Minibinder variants against cold shock-like protein CspA

Target, bacterial CspA: MANGVVKWFNNTKGYGFIAPEEGEDLFVHYSSIQIEGYRTLKGGQRVAFEIQNGEKGAHAINVSPAGESPPN

Starting binder: SKEREYRSAILKILADYLPEDEIIELSRSKGFARDVRRIMRKHPGSIRKVFKRLERLQRRYGSSFIAEVLKAVKKAQ

Here is the predicted structure of the unmutated complex.
Amino acid sequence: MANGVVKWFNNTKGYGFIAPEEGEDLFVHYSSIQIEGYRTLKGGQRVAFEIQNGEKGAHAINVSPAGESPPN
Amino acid sequence: SKEREYRSAILKILADYLPEDEIIELSRSKGFARDVRRIMRKHPGSIRKVFKRLERLQRRYGSSFIAEVLKAVKKAQ
Repeated sequence: MANGVVKWFNNTKGYGFIAPEEGEDLFVHYSSIQIEGYRTLKGGQRVAFEIQNGEKGAHAINVSPAGESPPN
Repeated sequence: SKEREYRSAILKILADYLPEDEIIELSRSKGFARDVRRIMRKHPGSIRKVFKRLERLQRRYGSSFIAEVLKAVKKAQ
């Protein structure tokens, strides 16, 4: 299980990229998002995910929102 | 890094014009990363110059992509 921040997500195309805490940005497809209903992400959103290696390189799977406490 | 942030911003713009698999390829391309680094060294902070380096990729995908990328950069300034 890894954590990171969504760099951007194109709602029309259904994909984007996540910046993990370590390493290169990871591709994310909407089908890998674990949210009920409309599966989308927002730039700057904190997420938890797993890294899967595929034929087209590493990508994020089982992506879910990672709750963040507001800064005090 | 600034290079990483510029690469991300460029890919975000190109996503409206290129197929998904080509965006993935660009994200991993050493040539794309090298071009962004070269422009940053010569013109620090000039994203317009970064988009001029995309012209080689545009020849592959048609003439309208560069114009649209430059338009988007102009709006961001």

The structures and binding effects described here are model predictions, so experiments might show something different.

1. K12R changes a lysine in binder helix 1 that rests against target W8. Introducing it leaves predicted affinity essentially unchanged, and the starting design remains the parent, the best design so far on which the next variant is built. The arginine lies against W8 too, and binder R4 picks up a contact with target E24. Either long side chain can probably offer the tryptophan ring a similar surface.

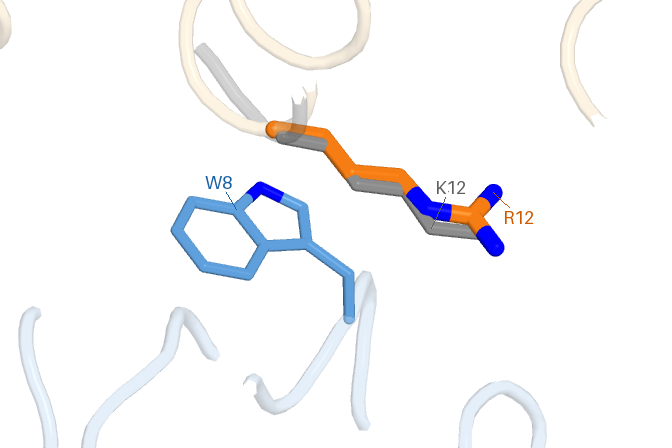
K12R beside target W8, with the old side chain in gray, the new one in orange and the target in blue. Throughout, dashed lines are the polar contacts of just the one model drawn; only those that persist from model to model count as bonds in the text.

2. K12E+E55K reverses two binder charges, one against target W8 and one in helix 4, where E55 has no lasting target contact. The pair is predicted to be about indistinguishable from the parent and is not kept. E12 still touches W8, and K55 stays off the target. This suggests that W8 uses the hydrocarbon stem of residue 12 more than its charged tip.

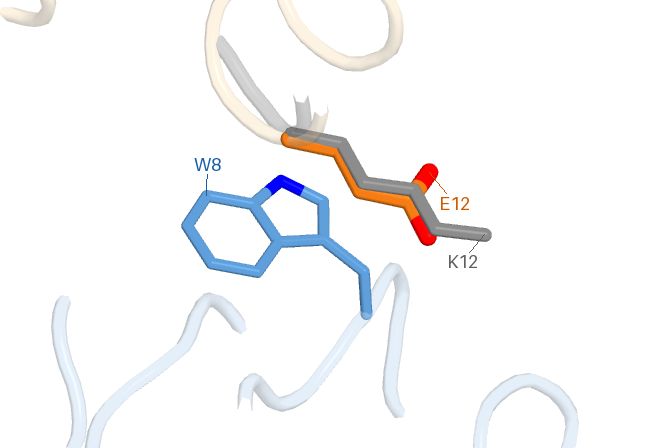
K12E beside target W8.

3. E5Q+R7N removes two charges from helix 1, where binder E5 grazes target K7 and binder R7 grazes target E24. The binder bearing both is predicted to engage the target less tightly than the parent, which stays. Neither new residue keeps a steady contact, and the hydrogen bonds from binder R4 to target G23 and from binder A15 to target K13 disappear. The original residues each face an opposite charge, so they may help position the helix even with little direct contact.

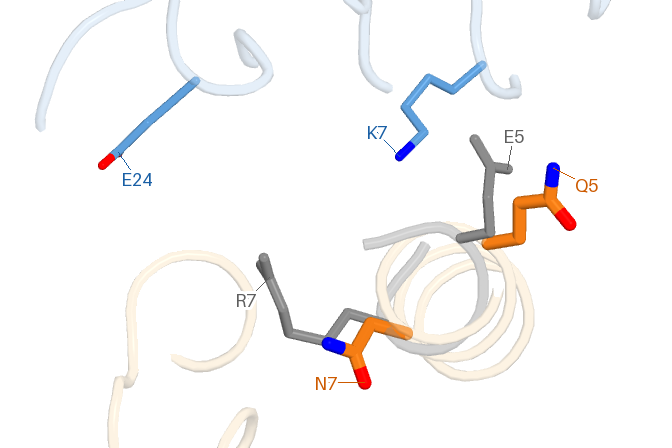
E5Q+R7N with target K7 and E24.

4. I23T puts a smaller, polar residue in helix 2, where the isoleucine sits against target Y15 and F17. With this mutation, predicted binding comes out stronger, and the variant becomes the parent. T23 keeps both ring contacts, adds target W8 and hydrogen-bonds to Y15. Threonine probably suits this spot because it offers a methyl group to the rings and a hydroxyl to the tyrosine. The gain comes even though binder D21 loses its salt bridge to target K56 and binder R4 moves near the like-charged target K7.

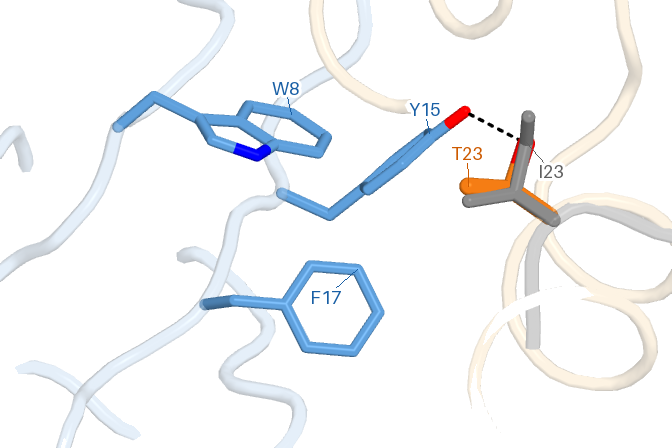
I23T with target W8, Y15 and F17.

5. A15K+D16Y enlarges two neighbors in helix 1. Binder A15 nestles against target W8 and Y15 and hydrogen-bonds through its backbone to target K13, while binder D16 hydrogen-bonds to target N10. If both are introduced, the predicted verdict is severe impairment, so the parent stays. The variant cannot be placed reliably on the target, leaving its contacts unknown. Lysine may be too long or too positive beside K13, and tyrosine may forfeit the bond to N10.

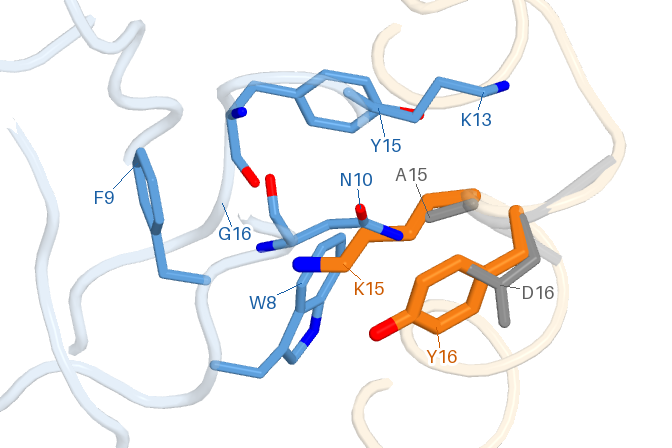
A15K+D16Y laid onto the parent's pose, with target W8, N10, K13 and Y15 among the residues drawn.

6. Y17R+L18A+I24V spans helix 1, the following loop and helix 2. Binder Y17 brushes target K13, the L18 backbone hydrogen-bonds to that lysine, and I24 leans on target F27. Introducing the three sharply decreases predicted affinity, and none is kept. No dependable binding arrangement emerges. Arginine could repel K13, while the two smaller side chains could weaken support for the loop and coverage of F27, but these effects cannot be separated.

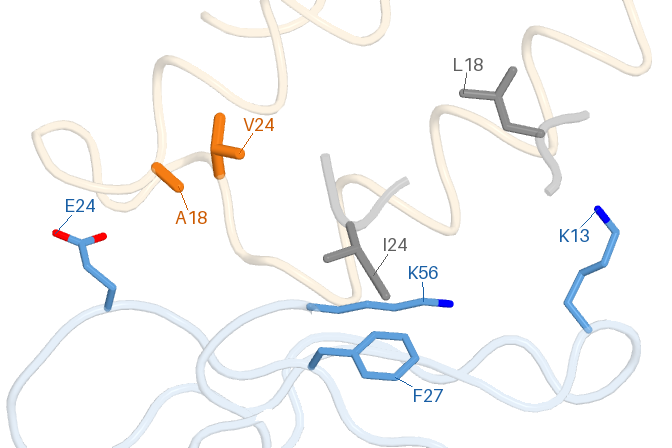
L18A+I24V laid onto the parent's pose, with target K13, E24, F27 and K56.

7. K12Q+P19S+F51K alters the binder lysine on target W8, a loop proline that skims target Y15, and a helix 4 phenylalanine with no steady target contact. This set is predicted to bind far more loosely than the parent and is dropped. Q12 and S19 keep the old contacts, while binder A15 gains a backbone hydrogen bond to Y15 and binder D21 regains its salt bridge to target K56. These contacts do not explain the loss. One possibility is that a charge at position 51 disturbs the binder's own fold.

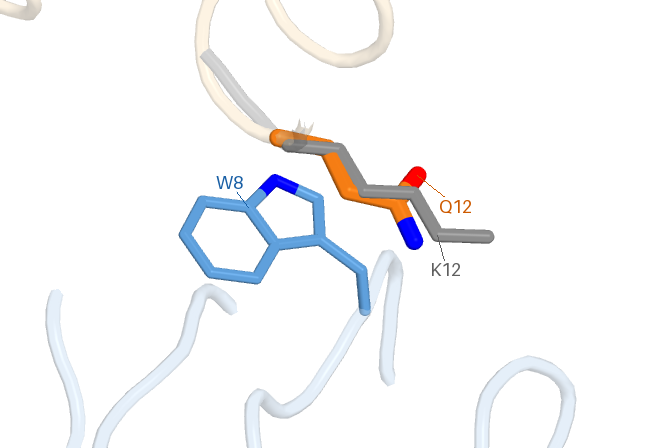
K12Q beside target W8.

8. K12W+R28W places a tryptophan in each of helices 1 and 2. Binder K12 lies on target W8, and binder R28 rests against target K56 and hydrogen-bonds to its backbone. The binder bearing both is expected to engage the target far less tightly than the parent, which is retained. Its position on the target is too uncertain to assign contacts. Losing the arginine's hydrogen bond is a plausible cause, though a bulky ring at position 12 could also crowd W8.

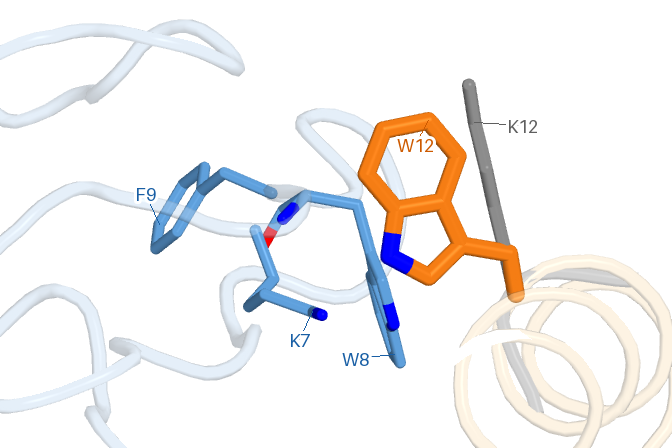
K12W laid onto the parent's pose, with target K7, W8 and F9.

9. F51Y adds a hydroxyl to the helix 4 phenylalanine, which makes no sustained contact with the target. With it, computed binding comes out much weaker than for the parent, so it is not carried forward. Y51 also stays off the target, and the only contact change is that binder R4 no longer sits near target K7. Relieving that repulsion does not explain the result. The hydroxyl may instead upset packing within the binder.

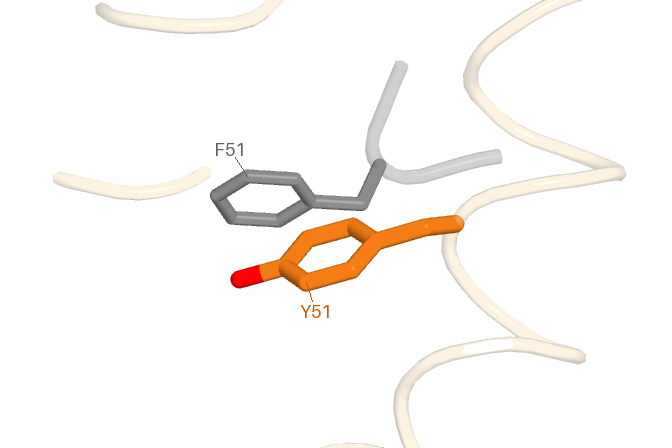
F51Y with the parent laid onto the variant's pose and no target residue close enough to draw.

10. A15V+E20M+G31N changes three binder sites: A15 against target W8 and Y15, E20 in helix 2 against target Y15 and F27, and a loop glycine with no steady target contact. If these are introduced, the predicted verdict is improvement, and all three pass into the new parent. V15 keeps the alanine's contacts, including the backbone hydrogen bond to target K13, and now also presses against target N10 and K13. M20 touches the same rings as before, N31 stays off the target, and binder D21 recovers its salt bridge to target K56. Valine may fill its site better, and methionine may suit an aromatic surface better than a carboxylate does, but no mutation can be credited alone.

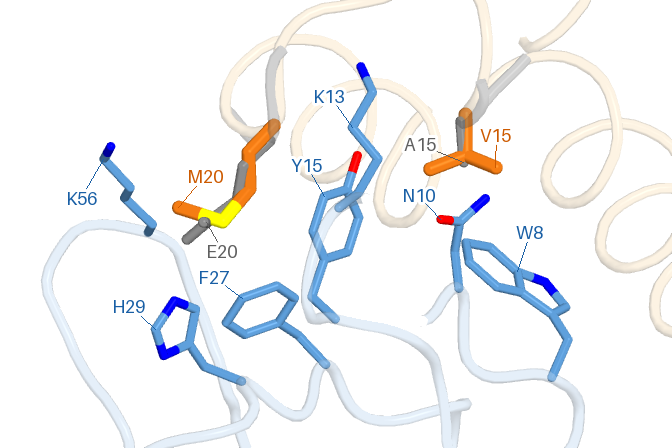
A15V+E20M with target residues including W8, N10, K13, Y15 and F27.

11. R4L+E5K alters the start of helix 1. Binder R4 forms a salt bridge with target D25 and a hydrogen bond to the backbone of target G23, and both it and E5 lie near target K7. Introducing the pair decreases predicted affinity, and the parent stands. L4 only grazes K7, and K5 has no stable contact. The likely cost is the loss of the arginine's polar bonds, which leucine cannot make, perhaps together with repulsion between K5 and K7.

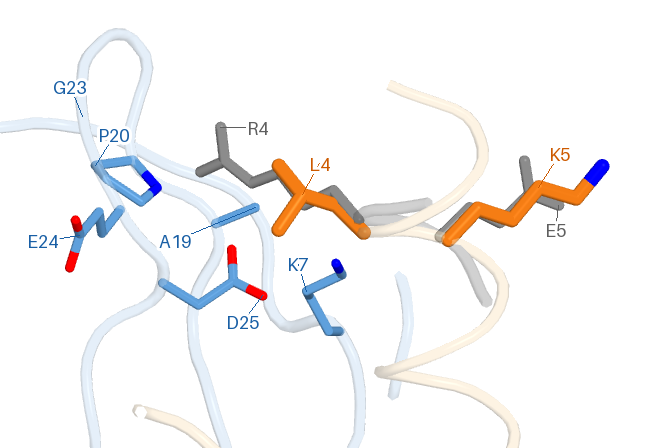
R4L+E5K with target residues including K7, G23, E24 and D25.

12. L11V+V15L+R28N changes binder L11, which touches target W8; V15, which sits among target W8, N10, K13 and Y15; and R28, which hydrogen-bonds to the target K56 backbone. The prediction flags this variant as far looser than the parent, and it is set aside. No trustworthy complex is obtained. Valine at 11 and asparagine at 28 may fall short of their partners, while leucine may overfill position 15.

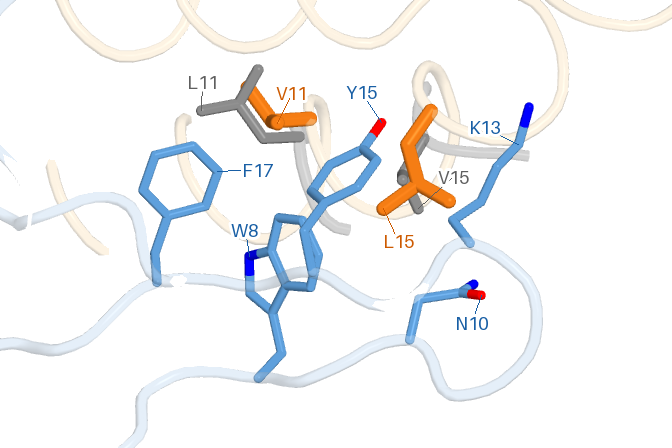
L11V+V15L with target W8, N10, K13, Y15 and F17.

13. M20R+D21A+I24L reworks helix 2, where binder M20 covers target Y15 and F27, D21 pairs with target K56, and I24 meets F27. The binder bearing these mutations is predicted to hold the target much less tightly than the parent, so they are discarded. Its new contacts cannot be read with confidence. Adding a positive charge and removing a negative one near K56 is plausibly unfavorable, and leucine's different branching may fit F27 less well.

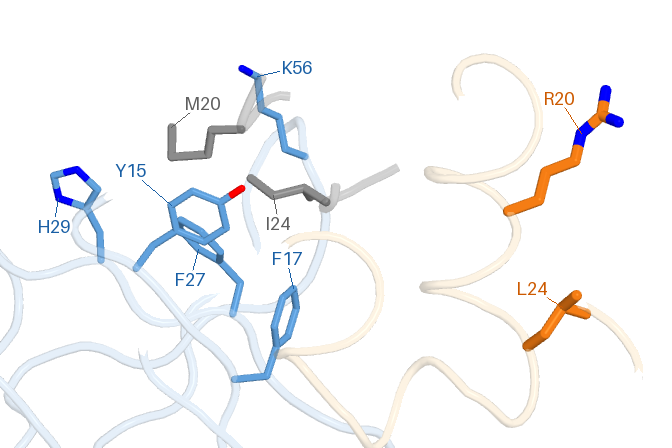
M20R+I24L laid onto the parent's pose, with target Y15, F17, F27, H29 and K56.

14. K71E reverses a charge in binder helix 5, at a position with no persistent target contact. With it, modelled binding comes out far weaker, and the parent is kept. E71 makes no steady contact either, and binder R4 merely ceases to lie near target K7. The interface offers no explanation, although an effect on the binder's fold or overall charge is possible.

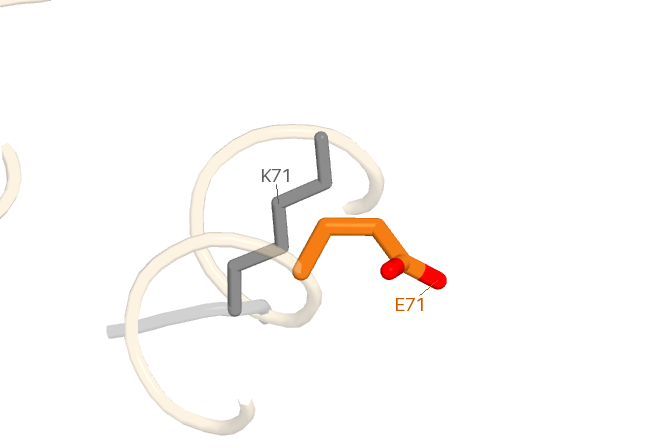
K71E with the parent laid onto the variant's pose and no target residue near enough to show.

15. D16E+L18H+R28K replaces three hydrogen-bonding binder residues: D16 bonds to target N10, the L18 backbone to target K13, and R28 to the backbone of target K56. If the three are introduced, the predicted verdict is heavy impairment, and the parent stays. How the variant would sit on the target is unresolved. D16E and R28K preserve charge, so reach and geometry may matter at those sites, or histidine may unsettle the loop.

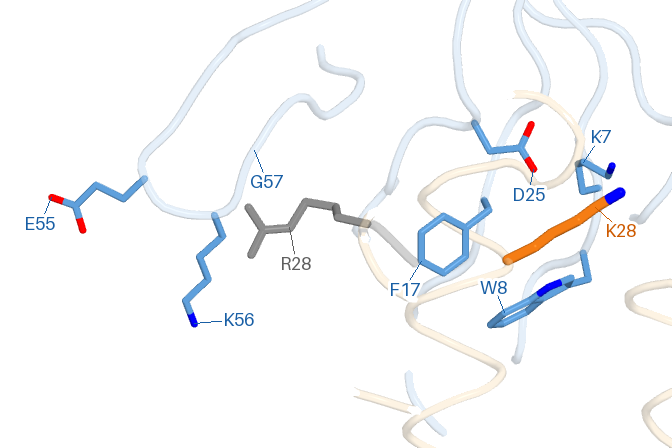
R28K laid onto the parent's pose, with target residues including E55, K56 and G57.

16. F51Y is tried again, now on the parent carrying A15V+E20M+G31N, in which F51 still has no regular target contact. Introducing it greatly decreases predicted affinity, and it is not adopted. Y51 remains off the interface, but binder L11 loses its contact with target W8. Together with variants 7 and 9, this suggests that F51 helps hold the binding helices in place from within the binder.

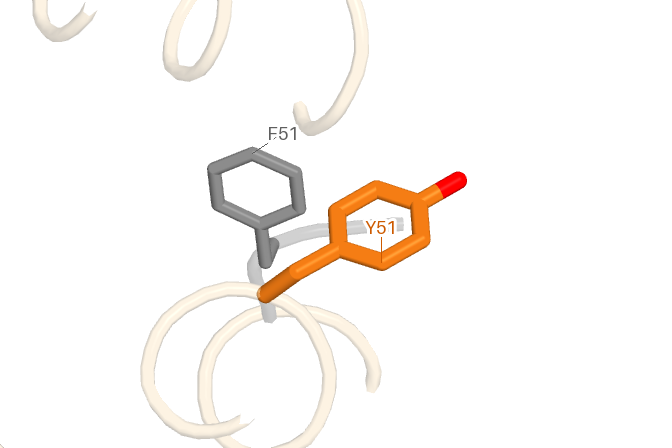
F51Y with the parent superposed on the variant's pose and no target residue within drawing range.

17. P19T+V50A replaces the binder loop proline that lightly touches target Y15 and trims a helix 4 valine with no steady target contact. The pair is predicted to bind more tightly than the parent and is kept. T19 still only skims Y15, A50 stays off the target, and binder V15 no longer presses against target K13, though its backbone hydrogen bond remains. The contacts do not account for the gain, which might come from a small adjustment of the loop or helix packing.

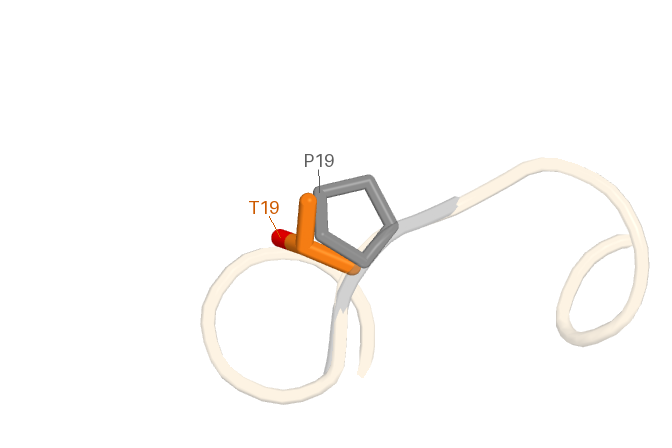
P19T, with no target residue close enough to draw.

The best design overall is variant 17, which carries A15V+P19T+E20M+I23T+G31N+V50A. It is predicted to bind far more tightly than the starting design, and its interface is modelled with confidence.

Final binder: SKEREYRSAILKILVDYLTMDETIELSRSKNFARDVRRIMRKHPGSIRKAFKRLERLQRRYGSSFIAEVLKAVKKAQ

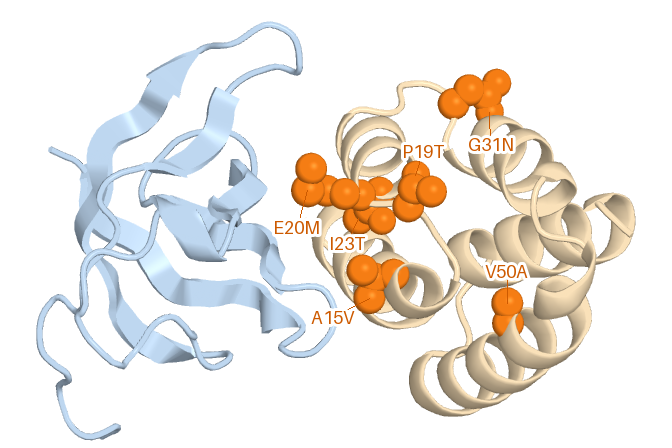
The whole final complex, with the target in pale blue, the binder in pale orange and the side chains that differ from the start as orange spheres.

The predictions favor a binder whose helices 1 and 2 cover the target's aromatic strand residues W8, Y15, F17 and F27 with closely fitting, mostly uncharged side chains. Binder L11, V15 and the stem of residue 12 lie on W8, M20 and I24 cover F27, and T23 and S27 meet F17. Threonine at 23, which also hydrogen-bonds to target Y15, is the only gain traced to a single mutation. Valine at 15 and methionine at 20 are favored as part of a group, and position 12 accepts lysine, arginine or, alongside E55K, glutamate.

Around this patch, the favored design keeps polar links from binder R4 to target D25 and G23, D16 to target N10, and D21 and R28 to target K56. The binder backbone adds hydrogen bonds from S8 to target W8 and from V15 and L18 to target K13. The predictions disfavor variants that replace R4, D16, L18, I24 or R28, put a side chain larger than valine at 15, or place a positive charge at 20, although all that evidence comes from combined mutations. They also favor keeping binder F51 and K71, where single mutations are very costly even though neither residue steadily touches the target.